# Tuning a minibinder against a poplar Bet v I protein

A lone tryptophan, the only one in the target's sequence, sits on a helix at the edge of this binding site. Beyond it lie nonpolar helical surfaces, several tyrosines and a long β-strand. The target is a Bet v I/Major latex protein domain-containing protein from Populus, and the binder is a 64-residue minibinder. All structures and outcomes here are computed predictions of binding, with no experiment behind them.

Target sequence: MALKLEPPKKRSRASPFEIGSGFLLWLFKALFVDAAEVMPQALPQAIKSIAILEGDGGPGTIKQTYFGDGQYVASLEERTDAIDKENLSYAYTVFEGDALANTYEKIFNESKIEASPDRGSVCKTSTTYYTVGNMDAKADEIKDGQEKQMGLFKAIETYL

Starting binder: MDDDDDSAIITIEVEWRILDGKIEIESLVVEVENSDNPEITEEILKSLDLHYLTFYRLALVSKL

In the starting model, the binder's first strand pairs with the target's strand from Ser121 to Thr131. Its helix runs past the target's Phe153, Met39 and Leu31, and its last residue reaches that tryptophan, Trp26. Each variant is compared with the parent sequence, meaning the best design so far.

## 1. L19K and E39Y

With L19K and E39Y, the variant ranks better and becomes the parent sequence. At the end of the binder's first strand, Leu19 rests against the target's Arg119, whereas Lys19 hydrogen-bonds to the backbone of the target's Asp118. A polar side chain plausibly suits this charged loop. The binder's loop position 39 makes no lasting contact in either form, but neither replacement is tested alone.

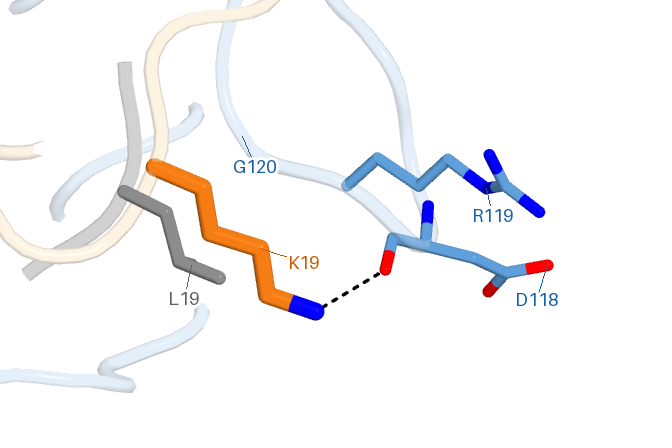
L19K beside the target's Asp118, Arg119 and Gly120, with the old side chain gray, the new one orange and target residues blue. The close-ups each come from a single predicted structure, whose polar contacts are dashed; some don't hold up in repeat predictions, and the text doesn't count them.

## 2. H51I and R57K

H51I and R57K leave the ranking about level, so the parent stays. On the binder's helix, Arg57 forms a salt bridge with the target's Glu78, hydrogen-bonds to the Leu31 backbone and touches Phe32 and Met39. Lys57 keeps none of this as the binder shifts. Position 51 only grazes the target either way. The contacts don't explain why the loss costs so little.

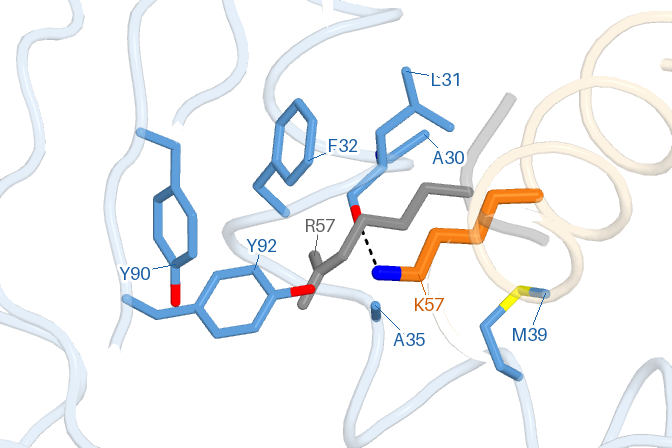
R57K near the target's Leu31, Phe32, Met39 and Tyr92.

## 3. L60A

L60A makes little difference to the prediction and is not kept. Late in the binder's helix, Leu60 lies against the target's Leu31, Val38, Met39, Ala42 and Leu43, while alanine retains only Met39 and Leu43. The binder resettles, bringing its Leu58 and Val61 onto the target's Leu31, which may compensate for the missing bulk.

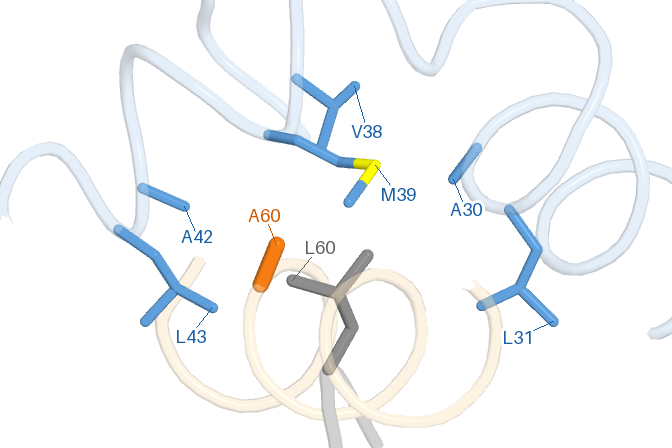
L60A among the target's Leu31, Val38, Met39, Ala42 and Leu43.

## 4. I18M and L58I

The calculation disfavors I18M with L58I, and both are dropped. Met18 preserves the binder strand's pairing with the target's Ser121 and reaches further, to Leu27, Val122 and Cys123. On the helix, Ile58 largely loses leucine's contact with the target's Cys123. The binder also moves, its Tyr52 leaving the target's Val73 and Gln149. A longer reach at one position does not ensure a better fit overall.

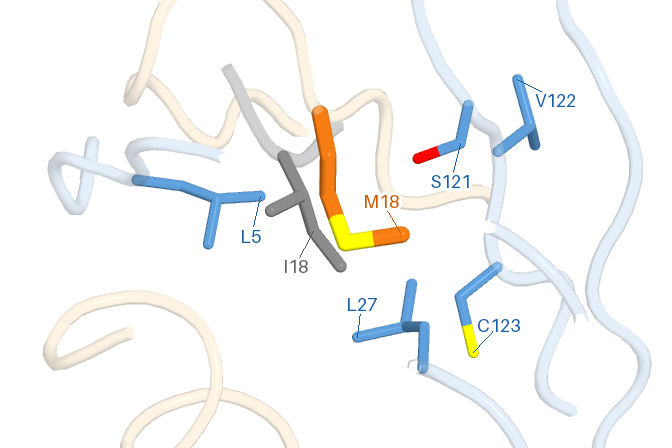
I18M with the target's Leu27, Ser121, Val122 and Cys123.

## 5. R17K and R57K

R17K paired with R57K ranks about the same, leaving the parent in place. On the binder's strand, Arg17 hardly meets the target, while Lys17 touches its Ser116 and forms a salt bridge with Asp118. Lys57 again gives up arginine's interactions in a shifted binder. The gain and loss may offset each other.

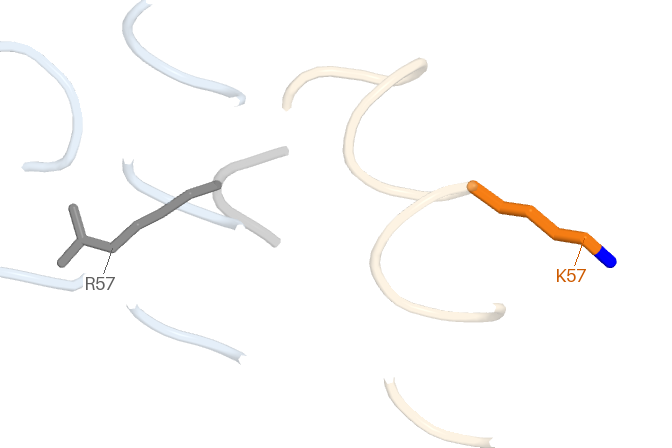
R57K with the old binder overlaid on the new pose, and no target residue near enough to draw.

## 6. I12A

I12A comes out behind in the prediction and is discarded. The binder's strand still hydrogen-bonds to the backbone of the target's Thr127, but alanine cannot reach the Tyr129 ring as isoleucine does. Some helix contacts fade too. Because this replacement stands alone, it suggests that position 12 needs nonpolar bulk as well as backbone pairing.

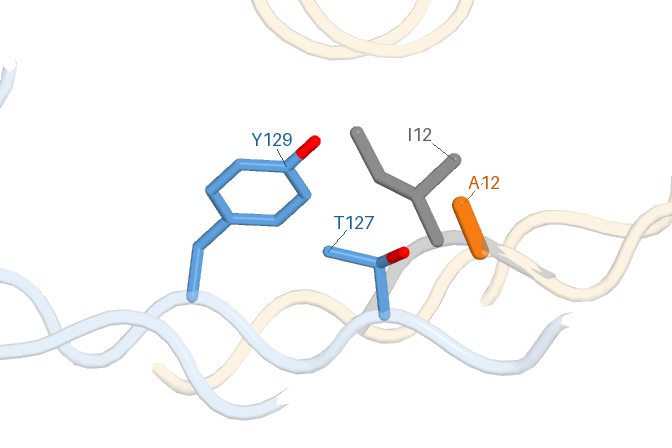
I12A next to the target's Thr127 and Tyr129.

## 7. A8V and Y56W

The calculation sees no real change with A8V and Y56W, and neither is carried forward. Val8, on the binder's strand, repeats alanine's contacts with the target's Thr131 and Met135. On the helix, Trp56 keeps tyrosine's contacts with the target's Ala46, Ile47, Phe67 and Ile156 but loses Met39. This nonpolar patch seems to accept either ring.

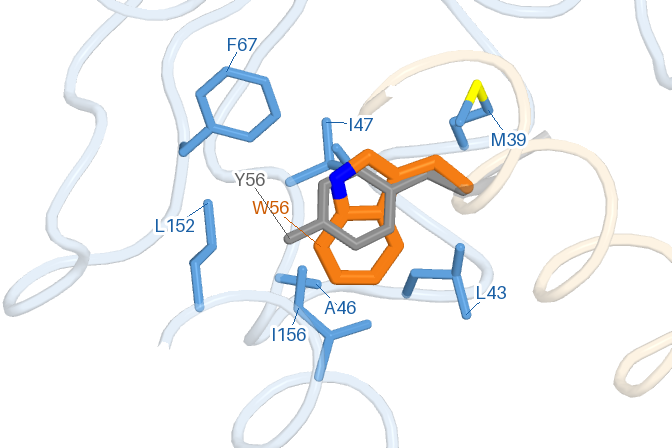
Y56W amid the target's Met39, Ala46, Ile47, Phe67 and Ile156.

## 8. D3Y and I44Q

With D3Y and I44Q, the modelled interface deteriorates, so the parent stands. Position 3, in the binder's opening loop, only skims the target before and after. On the helix, Ile44 brushes the target's Ile142 and Gln146, whereas Gln44 meets Met135. The binder is displaced and its Lys19 loses the hydrogen bond to the target's Asp118, which may matter more than either new side chain's contacts.

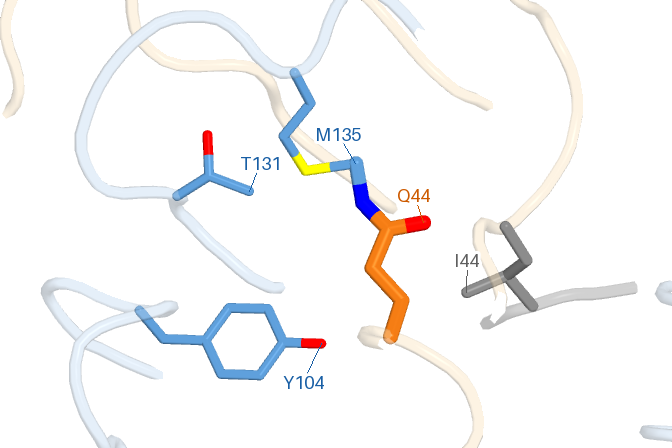
I44Q near the target's Tyr104, Thr131 and Met135, with the old binder overlaid on the new pose.

## 9. D6Q and K46Y

D6Q and K46Y finish roughly even with the parent and are set aside. In the binder's opening loop, Gln6 turns a glancing contact with the target's Asn134 into a backbone hydrogen bond. On the helix, Tyr46 reaches the target's Gln146, where lysine had no stable partner. Losses elsewhere, including the bond from binder Asn37 to target Asp136, may cancel these additions.

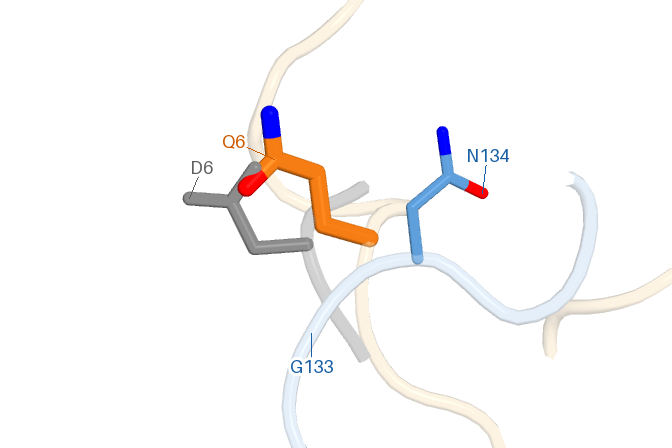
D6Q beside the target's Gly133 and Asn134.

## 10. I10M and L64V

Replacements I10M and L64V rank worse together and are not retained. Met10 maintains the binder strand's pairing with the target's Tyr129 and adds side-chain contact. At the binder's tip, the shorter Val64 still touches the target's Trp26 but no longer reaches Leu5. The binder repositions, trading contacts elsewhere, so the cost cannot be assigned to one replacement.

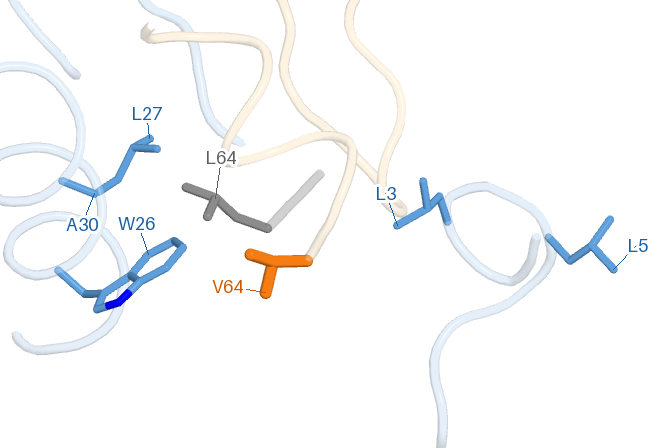
L64V with the target's Leu5, Trp26 and Leu27.

## 11. S47A

S47A is favored by the calculation and joins the parent sequence. In the parent, Ser47 on the binder's helix only grazes the target's Gln146. With alanine the binder shifts: residue 47 nestles against the target's Tyr129, and its backbone hydrogen-bonds to both Tyr104 and Tyr129. The binder's Tyr39 and Glu43 also find partners. A small nonpolar side chain probably lets the helix sit close to these rings.

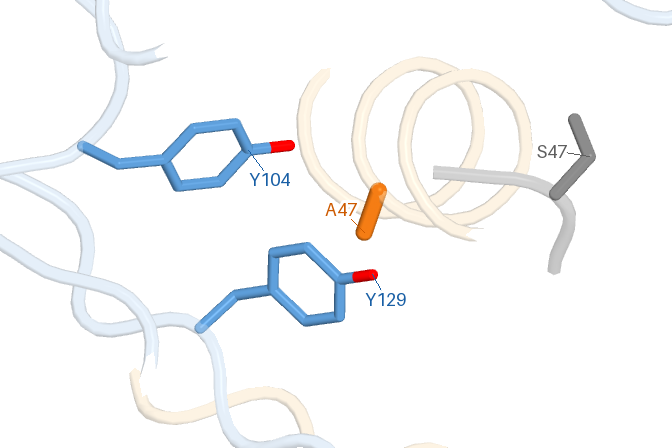
S47A by the target's Tyr104 and Tyr129, with the old binder overlaid on the new pose.

## 12. V14T and L60A

V14T with L60A comes out ahead in the prediction, and both are carried forward. Thr14, similar in shape to valine, keeps the binder strand's pairing with the target's Thr125. Ala60 gives up the target's Leu31, Val38 and Ala42, holds Met39 and gains Leu43. As the binder adjusts, its Asp6, Tyr39 and Glu43 engage the target's Lys138, a possible source of the gain. L60A alone was neutral, but in a different parent, so the credit remains unclear.

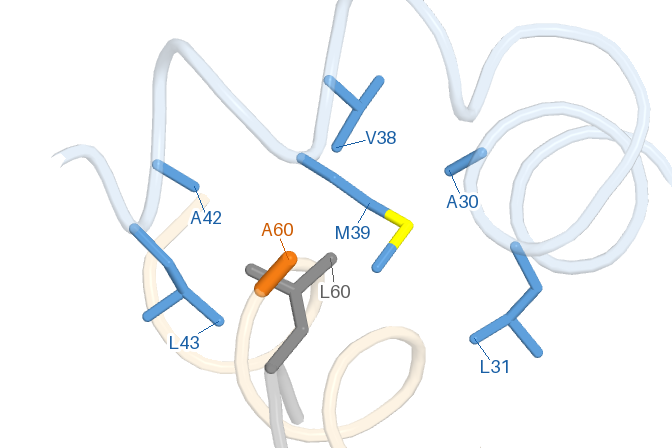
L60A facing the target's Leu31, Val38, Met39, Ala42 and Leu43.

## 13. S7K and L50I

The prediction turns worse with S7K and L50I, and the parent is unchanged. On the binder's helix, Ile50 retains leucine's contacts with the target's Tyr104 and Tyr129 and adds Ala99. Loop position 7 stays peripheral, but the binder's Asp6 and Tyr39 let go of the target's Lys138. A new lysine near that positive charge could be unwelcome, though this is only an inference.

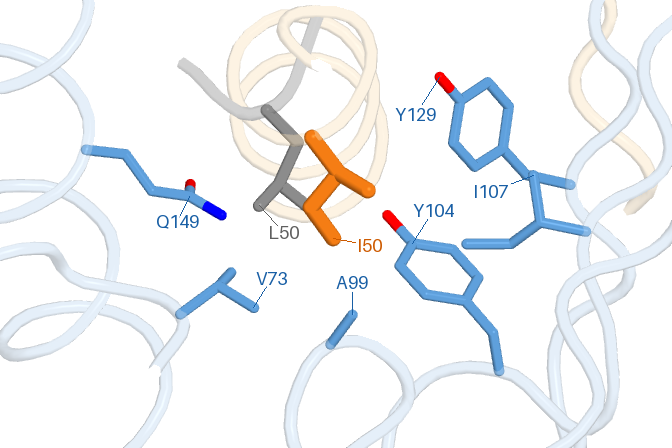
L50I among the target's Ala99, Tyr104, Ile107 and Tyr129.

## 14. D5N and E43A

D5N and E43A neither raise nor lower the ranking appreciably, and are left behind. The binder's loop position 5 has no consistent target partner. On the helix, Ala43 loses glutamate's salt bridge with the target's Lys138 and its contact with Thr131, but keeps the backbone hydrogen bond to Tyr104 and touches Met135. That salt bridge appears dispensable here.

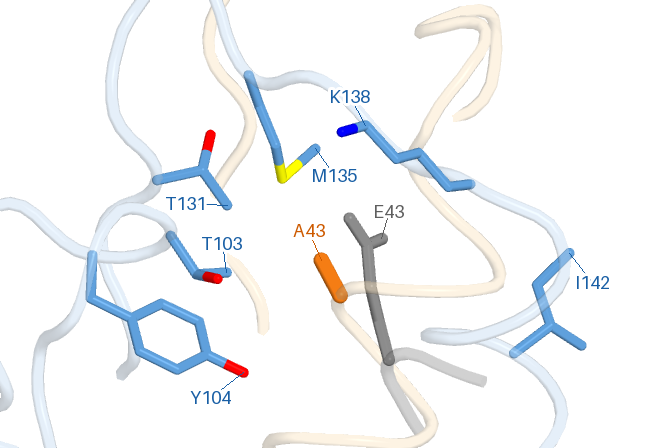
E43A near the target's Tyr104, Thr131, Met135 and Lys138.

## 15. T54M and R57K

With T54M and R57K, the modelled interface improves, giving a new parent sequence. Thr54 on the binder's helix has no lasting target contact, while the longer Met54 reaches the target's Phe32 and Thr125. Lys57 keeps Met39 but gives up arginine's links to Glu78, Leu31 and Tyr92. Methionine filling a nonpolar gap is a plausible explanation, since earlier pairs containing R57K were neutral, but T54M is never tested alone.

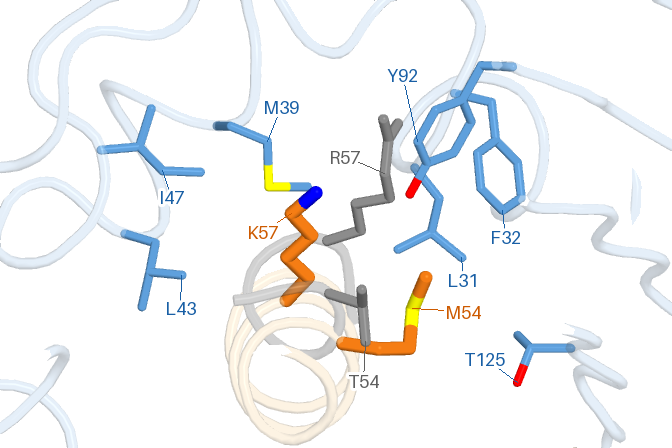
T54M and R57K with the target's Leu31, Phe32, Met39, Tyr92 and Thr125.

## 16. R17Q

R17Q is disfavored by the calculation, so arginine stays. In this parent, Arg17 on the binder's strand forms a salt bridge with the target's Asp118. Neutral glutamine offers a hydrogen bond to the target's Ser116 instead. Positive charge seems useful here, consistent with the lysine tolerated in variant 5.

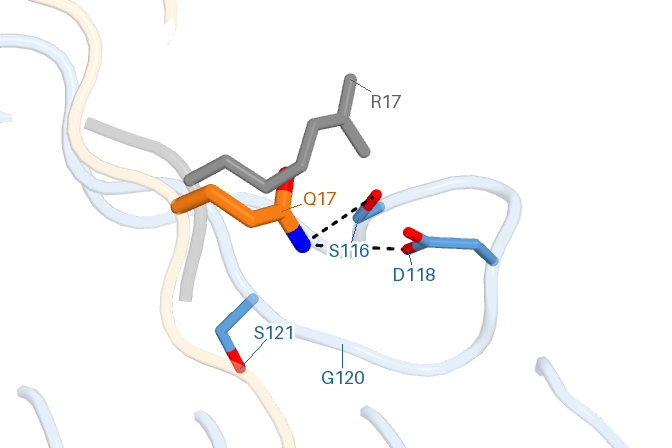
R17Q beside the target's Ser116, Asp118 and Ser121.

## 17. E13Y and A47E

E13Y and A47E fall far behind in the prediction and are dropped. Tyr13, on the binder's strand, touches the target's Ser126 just as glutamate does. Glu47 loses alanine's contact with the target's Tyr129 and the backbone hydrogen bonds to both tyrosines, meeting Gln146 instead. A long, charged side chain probably fits this close approach poorly, although the paired test cannot clear Tyr13.

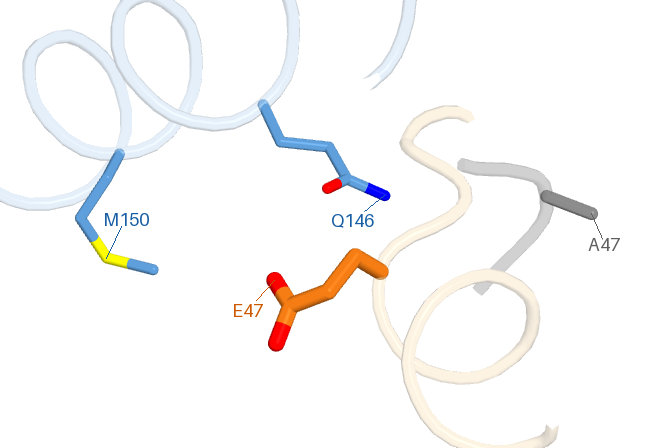
A47E near the target's Gln146 and Met150, with the old binder overlaid on the new pose.

## 18. L50I

On its own, L50I ranks about level with the parent and is not adopted. Ile50 on the binder's helix keeps the target's Tyr129 and Phe153, exchanging Tyr104 for Leu152. Either branched nonpolar residue seems to suit this aromatic patch. That casts some suspicion on S7K in variant 13, although the parent was different.

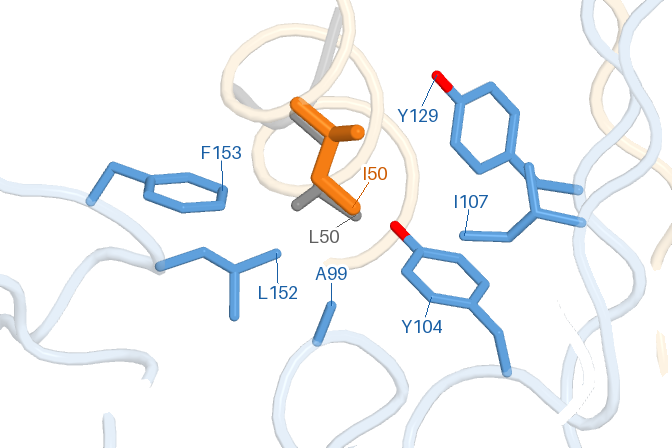
L50I surrounded by the target's Tyr104, Tyr129, Leu152 and Phe153.

## What the predictions favor

The best design is variant 15, which carries V14T, L19K, E39Y, S47A, T54M, R57K and L60A. It ranks far better than the starting binder, and its interface is predicted with confidence.

Final binder: MDDDDDSAIITIETEWRIKDGKIEIESLVVEVENSDNPYITEEILKALDLHYLMFYKLAAVSKL

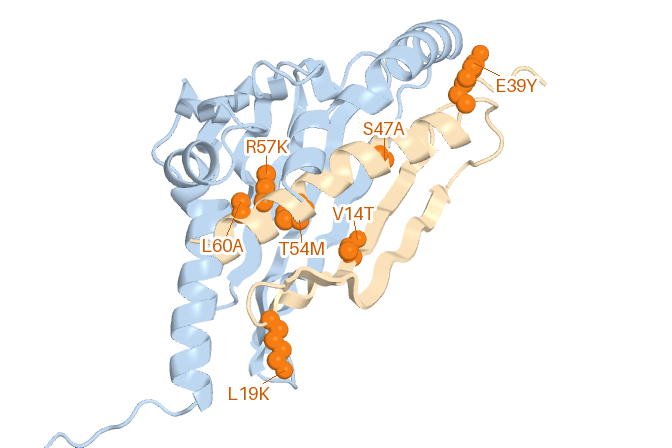
The final complex, with the target pale blue, the binder pale orange and side chains that differ from the start as orange spheres.

The predicted interface rests on a strand and a helix. The binder's even-numbered residues from 8 to 18 pair with the target's strand from Thr131 to Ser121. The predictions favor nonpolar bulk at binder position 12, against the target's Tyr129, and positive charge at 17, beside the target's Asp118. The binder's Lys19 also meets that aspartate.

On the binder's helix, the predictions favor a small alanine at 47, close to the target's Tyr104 and Tyr129, with leucine or isoleucine at 50. The best design places methionine at 54 toward the target's Phe32, an aromatic ring at 56 near Ile156, and leucine at 64 against Trp26. Binder position 60 can be small, and 57 tolerates lysine.

The clearest things to avoid are trimming the binder's Ile12 to alanine and neutralizing its Arg17. Glutamate at 47 is also suspect, having appeared in the variant with the largest predicted setback.